# Shaping a nanobody against a DUF7684 protein

The surface covered by this nanobody consisted of helical segments and an adjoining loop, mixing aromatic rings, small alanines and acidic side chains. It belonged to the target, a DUF7684 domain-containing protein from Planctomycetota.

Target sequence: MRLIAQQGDRRFWFLRLKPPYDTAIPDFGTPFVAIVLACDPTIAPDIQAAISAELVAKDCRYVLAWGVDSSSWDDSVDWAFIATDPEFNPPNDRMVMTTCHDNETIDDVICFALRSTNFGLHKSHDYLALMIGNSSEIESDVLSAIRSKLITP

Starting nanobody: QVKLEESGGGSVQTGGSLRLTCAASGRTDTLNLMGWFRQAPGKEREFVSGIDWRFGFTGYADSVKGRFTISRDNAKNTVDLQMNSLKPEDTAIYYCAANPNRGGRLKRDYIDYWGQGTQVTVSS

Computed backbone of the complex, before any changes:
Amino acid sequence: MRLIAQQGDRRFWFLRLKPPYDTAIPDFGTPFVAIVLACDPTIAPDIQAAISAELVAKDCRYVLAWGVDSSSWDDSVDWAFIATDPEFNPPNDRMVMTTCHDNETIDDVICFALRSTNFGLHKSHDYLALMIGNSSEIESDVLSAIRSKLITP
Amino acid sequence: QVKLEESGGGSVQTGGSLRLTCAASGRTDTLNLMGWFRQAPGKEREFVSGIDWRFGFTGYADSVKGRFTISRDNAKNTVDLQMNSLKPEDTAIYYCAANPNRGGRLKRDYIDYWGQGTQVTVSS
Repeated sequence: MRLIAQQGDRRFWFLRLKPPYDTAIPDFGTPFVAIVLACDPTIAPDIQAAISAELVAKDCRYVLAWGVDSSSWDDSVDWAFIATDPEFNPPNDRMVMTTCHDNETIDDVICFALRSTNFGLHKSHDYLALMIGNSSEIESDVLSAIRSKLITP
Repeated sequence: QVKLEESGGGSVQTGGSLRLTCAASGRTDTLNLMGWFRQAPGKEREFVSGIDWRFGFTGYADSVKGRFTISRDNAKNTVDLQMNSLKPEDTAIYYCAANPNRGGRLKRDYIDYWGQGTQVTVSS
């Protein structure tokens, strides 16, 4: 995982997960935003579930899903939150917000993350671009989109 | 339109094992969350374990955690509860439960479908 950009008190991180998807997601110690870039159409649901559970356990509060079957990532994260309660009925004060971005560009998703991912009175300082699978083209597009936001206000 | 049928109940001694199976039939394409509840004599029906159909997230009541394992088979439309290290306190009627709604919960008041129940008796 690497820091790819910083804008004021906001930090933008990049992490690529590759099969067998056993790399740990970082613990930022504070609430964070994840931008899930789904690039593996063959990922098994139980692997999605494990990744989603780790995001929730490490205090992710907003997931923006983009890419292949992006709504399935919303669903997996929603279930990961629901499952934090053994009876599948957690209190709503720690709810993870999820959005899917099927018809948007990577640039649109980054803009959305910067403008629209506050949670109540909290302001996010850490943004994780989490790539699921392999695409050097999409990786390049994500890095370029994030870096461009630091050049132009 | 979902029917739930339990099997595998019976009598066993303390420390023994049983495996319960719940078979779902009918409109099973609408299932999202399934699980097990139990009711001992004179007590309210209480949550035991649950599993979501799609991703396989599981939940367990504290009293059974580490001893019971829930699993699903989407092809057979079944949910199993493997019960190990059974105690007399586990004696109850065990009910399969299903909630077909994504926003549904495995809370008694939100369950849409119940099985008929199967007796589990654990003797000293």

Residues are numbered sequentially along each chain, not by an antibody scheme. Every structure here, and every gain, loss or lack of change, was estimated by computation rather than measured. Each trial made one substitution in the baseline, the best design up to that point.

## CDR2 and the target helices

Trial 1 made W53P in the binder's CDR2, where Trp53 had no steady contact with the target. The substitution was predicted to be beneficial and entered the baseline. Pro53 rested against target Trp79, and the backbone of binder Tyr60 gained a hydrogen bond to that of target Pro86. Binder Arg54 moved its salt bridge from target Asp75 to Asp69. Proline restricts the backbone, so it may have settled the loop in a more suitable shape.

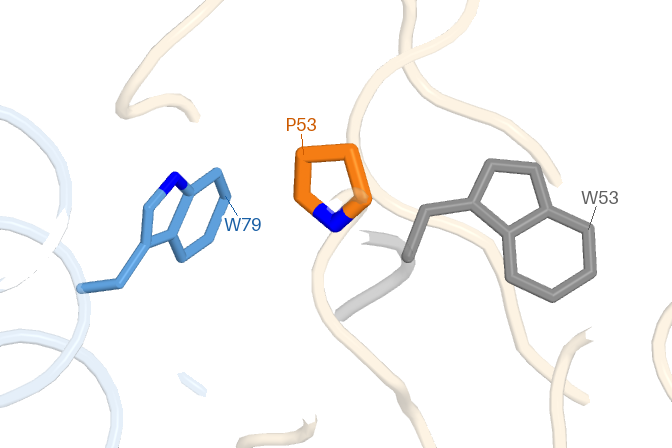
W53P beside target Trp79, with the old side chain gray, the new one orange and target residues blue. Dashes in these pictures mark polar contacts in a single prediction; only those that persist from model to model count as bonds in the text.

Trial 2, F55S, replaced a CDR2 phenylalanine that lay against target Pro45, Asp75, Ser76 and Trp79. Predicted binding was far weaker. The variant could not be placed reliably on the target, probably because a small polar serine left the ring's space unfilled.

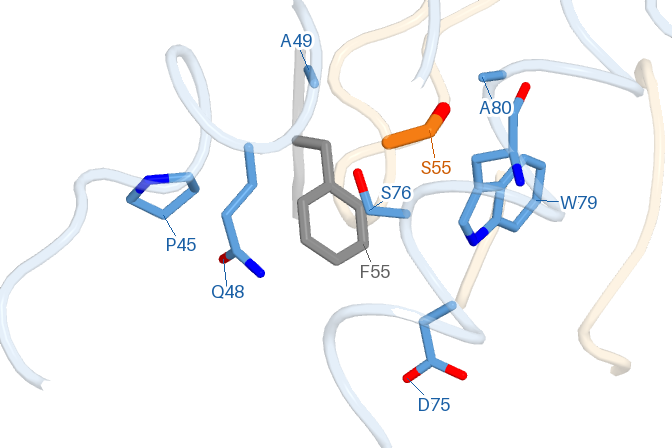
F55S overlaid on the earlier design's pose, near target Pro45, Asp75, Ser76 and Trp79.

In trial 3, F55K put a positive charge in place of the same ring, next to target Asp75. It ranked far lower, and its binding position was also uncertain. Any attraction to the aspartate apparently could not compensate for losing a broad, flat, nonpolar surface.

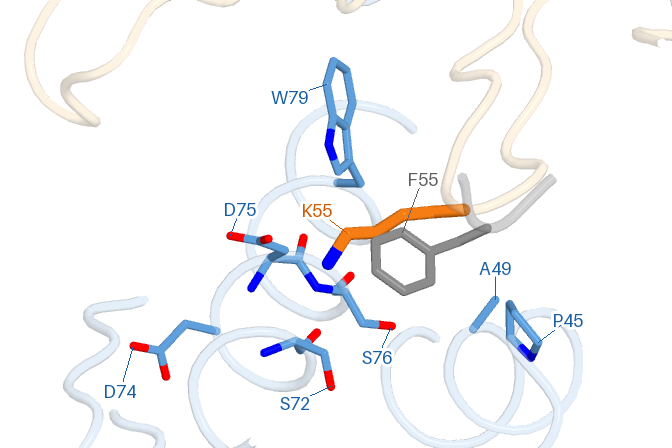
F55K overlaid on the earlier design's pose, near target Pro45, Asp75, Ser76 and Trp79.

Trial 4 tested F57L at another CDR2 phenylalanine, which covered target Ala49, Trp79, Ala80 and Ala83. The change was predicted to be strongly deleterious. No dependable arrangement of the complex emerged. Leucine is hydrophobic too, but the shallow surface formed by alanines may need the reach and flatness of a ring.

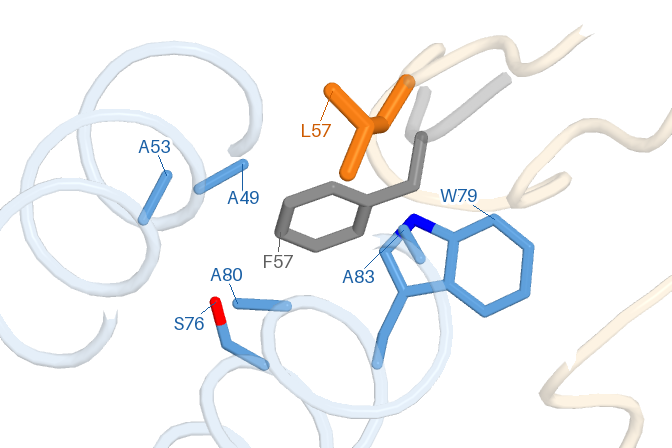
F57L among target Ala49, Trp79, Ala80 and Ala83.

## CDR3 and the target loop

Trial 5 introduced R105P in CDR3, where binder Arg105 formed a hydrogen bond with target Asn89. It was predicted to impair binding severely, and the variant's placement was unresolved. Proline cannot donate a hydrogen bond, and it may also have distorted the loop.

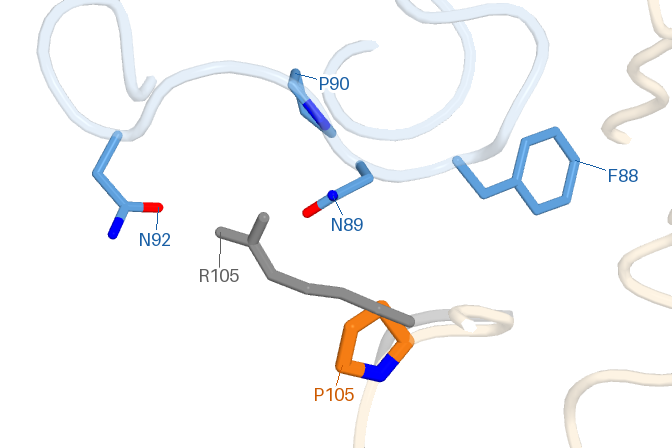
R105P overlaid on the earlier design's pose, near target Phe88, Asn89 and Pro90.

Trial 6, R105N, offered target Asn89 an amide in place of that arginine. This variant ranked far worse, again without a trustworthy binding position. Asparagine can donate hydrogen bonds and is less restrictive than proline, so the two results suggested that arginine's length or charge mattered.

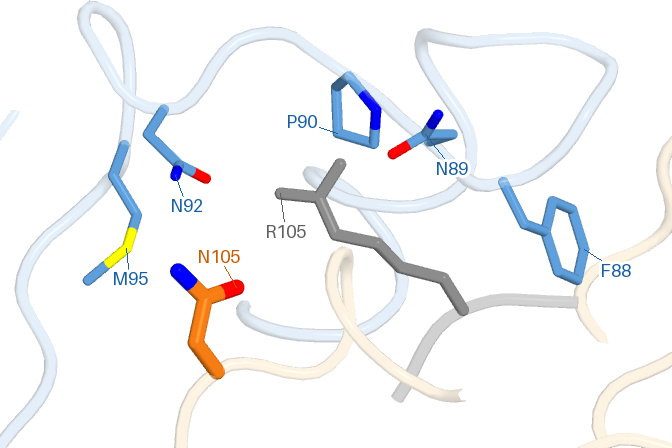
R105N overlaid on the earlier design's pose, near target Phe88, Asn89 and Pro90.

## Around target Asp75 and Trp79

Trial 7 returned to binder Phe55 and its contacts with target Pro45, Asp75, Ser76 and Trp79, this time with F55N. Predicted binding was much weaker, and the model could not settle on a complex. Like serine and lysine, asparagine is polar and lacks a ring, the likely reason for their shared outcome.

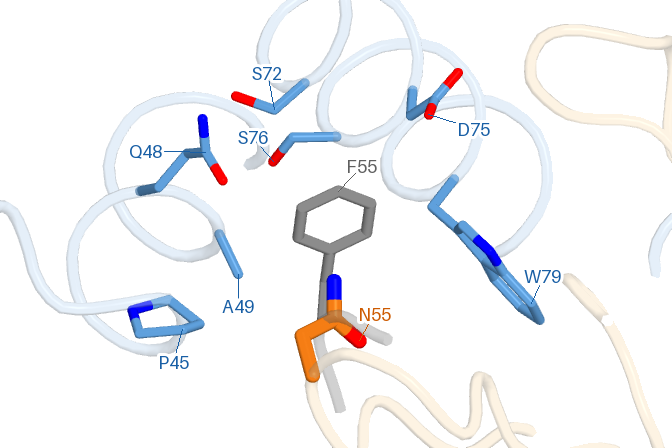
F55N near target Pro45, Asp75, Ser76 and Trp79.

In trial 8, R54M exchanged the CDR2 arginine paired with target Asp69 for a long, uncharged side chain. The design ranked lower. Met54 only grazed target Pro45, and this slight nonpolar contact was probably a poor trade for a salt bridge.

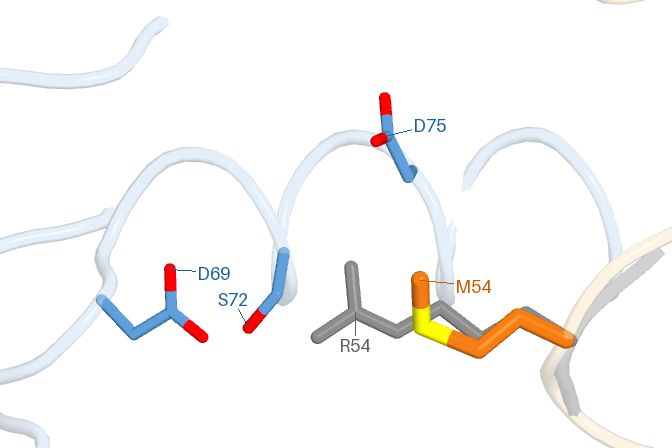
R54M near target Asp69, Ser72 and Asp75.

Trial 9 made N32Y in CDR1, where binder Asn32 touched target Trp79. The effect was predicted to be neutral, and the baseline kept asparagine. Tyr32 found no lasting contact, and the backbone bond between binder Tyr60 and target Pro86 disappeared. The contacts did not explain why these losses cost so little.

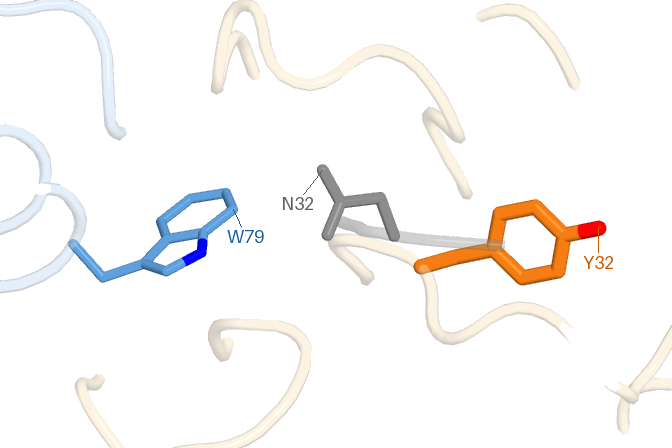
N32Y beside target Trp79.

Trial 10, D52Q, lengthened and neutralized a CDR2 aspartate that also leaned on target Trp79. It was predicted to improve binding and was carried forward. Gln52 kept that contact while the surroundings rearranged. Binder Arg54 switched from target Asp69 back to Asp75, and binder Leu106 gained a backbone-to-backbone hydrogen bond with target Glu87. Binder Pro53 lost its contact with target Trp79, and binder Tyr60 its bond to target Pro86. Removing a negative charge that faced an acidic surface plausibly helped, although the rearrangement may also have contributed.

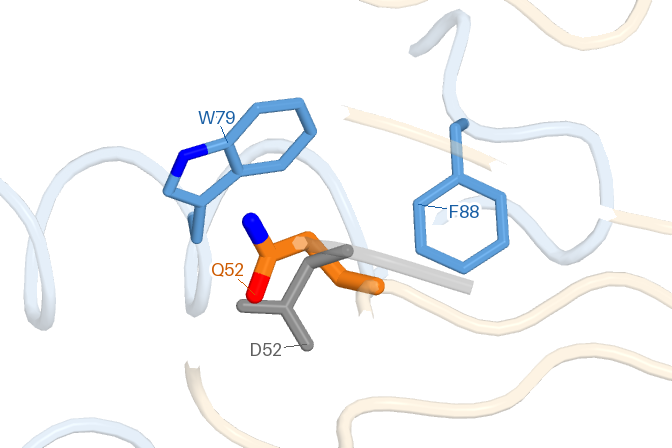
D52Q beside target Trp79 and Phe88.

## Near target Ala83 and Pro86

Trial 11 added bulk to CDR2 with G59L, where binder Gly59 lightly brushed target Pro86 and Phe88. The substitution was predicted to be highly deleterious, leaving the nanobody's position in doubt. There may have been no room for leucine, or the loop may have relied on glycine's backbone freedom.

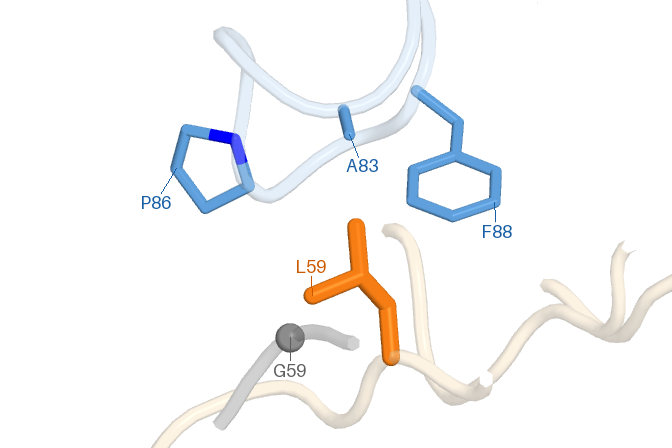
G59L near target Ala83, Pro86 and Phe88.

Trial 12, F57V, shortened the binder side chain spanning target Ala49, Trp79, Ala80 and Ala83. It ranked far worse. Val57 reached only Ala83. Binder Leu106 lost its backbone bond to target Glu87, and binder Lys107 lost contact with target Asn89. In exchange, binder Arg54 gained a salt bridge with target Asp69 and binder Tyr60 regained its bond to target Pro86. As with leucine, a smaller aliphatic group seemed unable to replace the ring.

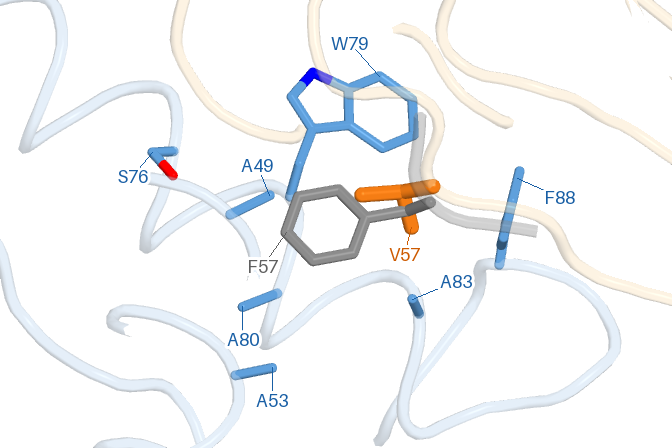
F57V among target Ala49, Trp79, Ala80 and Ala83.

## The rim of the Trp79 site and nearby CDR3

In trial 13, N32Q extended the CDR1 amide touching target Trp79 by one carbon. Predicted binding was stronger, and this variant became the baseline. Gln32 touched the same tryptophan, with no new partners to explain the gain. Its extra reach may have given a closer fit, whereas the bulkier, stiffer tyrosine had not held the contact.

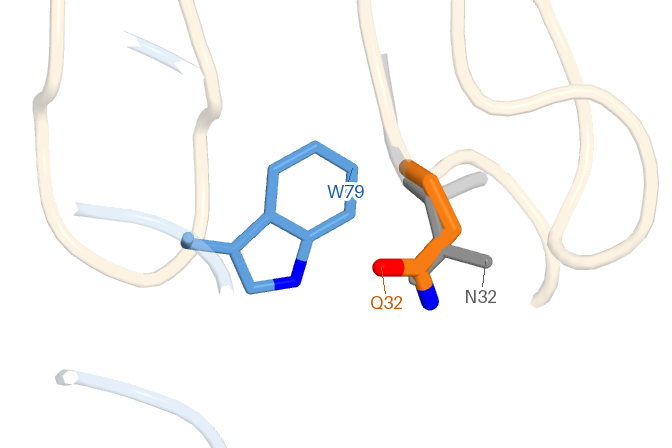
N32Q beside target Trp79.

Trial 14 reversed a CDR3 charge with R102E. Binder Arg102 had formed a salt bridge with target Asp75 in the starting design, but had no steady partner in the current baseline. The variant ranked about the same and was not kept. Glu102 also stayed clear of the target, which probably explained why its charge mattered little.

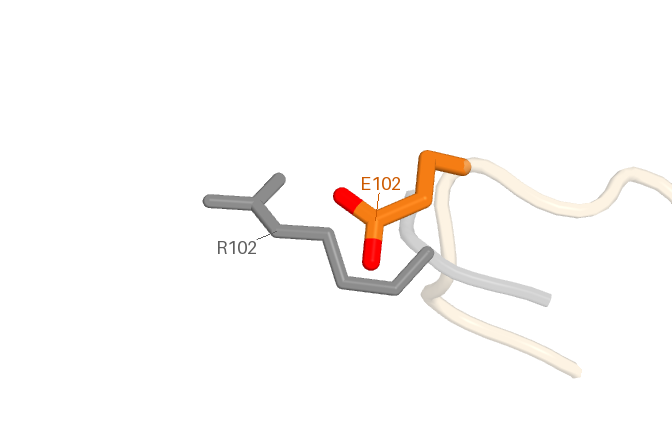
R102E, with no target residue close enough to be drawn.

Trial 15, Q52M, swapped the binder glutamine lying against target Trp79 for a nonpolar residue of similar length. It was predicted to impair binding, so glutamine stayed. Met52 still touched Trp79, leaving the decline unexplained by contacts alone. Taken with the aspartate result, this suggested that the site suited a polar but uncharged group.

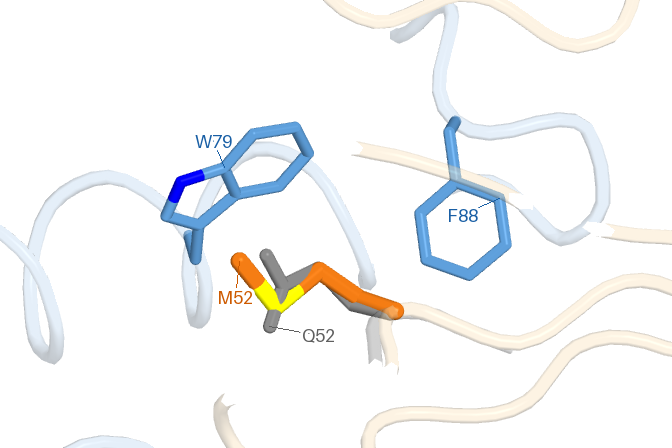
Q52M beside target Trp79 and Phe88.

## What this surface asks of a binder

The best design came from trial 13 and carried W53P, D52Q and N32Q. It ranked far higher than the starting nanobody, and its interface was predicted with confidence.

Final nanobody: QVKLEESGGGSVQTGGSLRLTCAASGRTDTLQLMGWFRQAPGKEREFVSGIQPRFGFTGYADSVKGRFTISRDNAKNTVDLQMNSLKPEDTAIYYCAANPNRGGRLKRDYIDYWGQGTQVTVSS

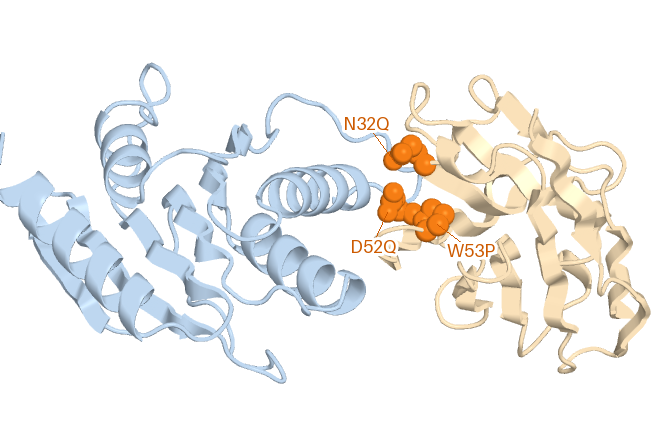
The final complex, with the target pale blue, the binder pale orange and the side chains that differ from the start shown as orange spheres.

The predictions favored a binder centred on target Trp79. Binder Phe55 and Phe57 covered this ring and the helical surface around it, and none of their replacements was tolerated, although no other aromatic residue was tried. Glutamine was the preferred neighbour of Trp79 at binder positions 32 and 52. Proline was favored over tryptophan at binder position 53, perhaps for loop shape, since it had no steady contact in the final model.

Around this centre, the predictions favored binder Arg54 facing the target's aspartates, Arg105 against target Asn89, and a glycine at position 59. Several untested binder residues completed the modelled interface. Leu33 touched target Trp79 and Phe88, Phe47 met target Pro86 and Glu87, and Leu106 lay against target Phe88 while bonding to the Glu87 backbone. Binder Arg72 and Lys107 formed salt bridges with target Asp46 and Glu87, respectively.

The changes to avoid, according to these predictions, were polar residues at binder position 55, smaller aliphatic ones at 57, bulk at 59, aspartate or methionine at 52, and loss of the arginine at 54 or 105.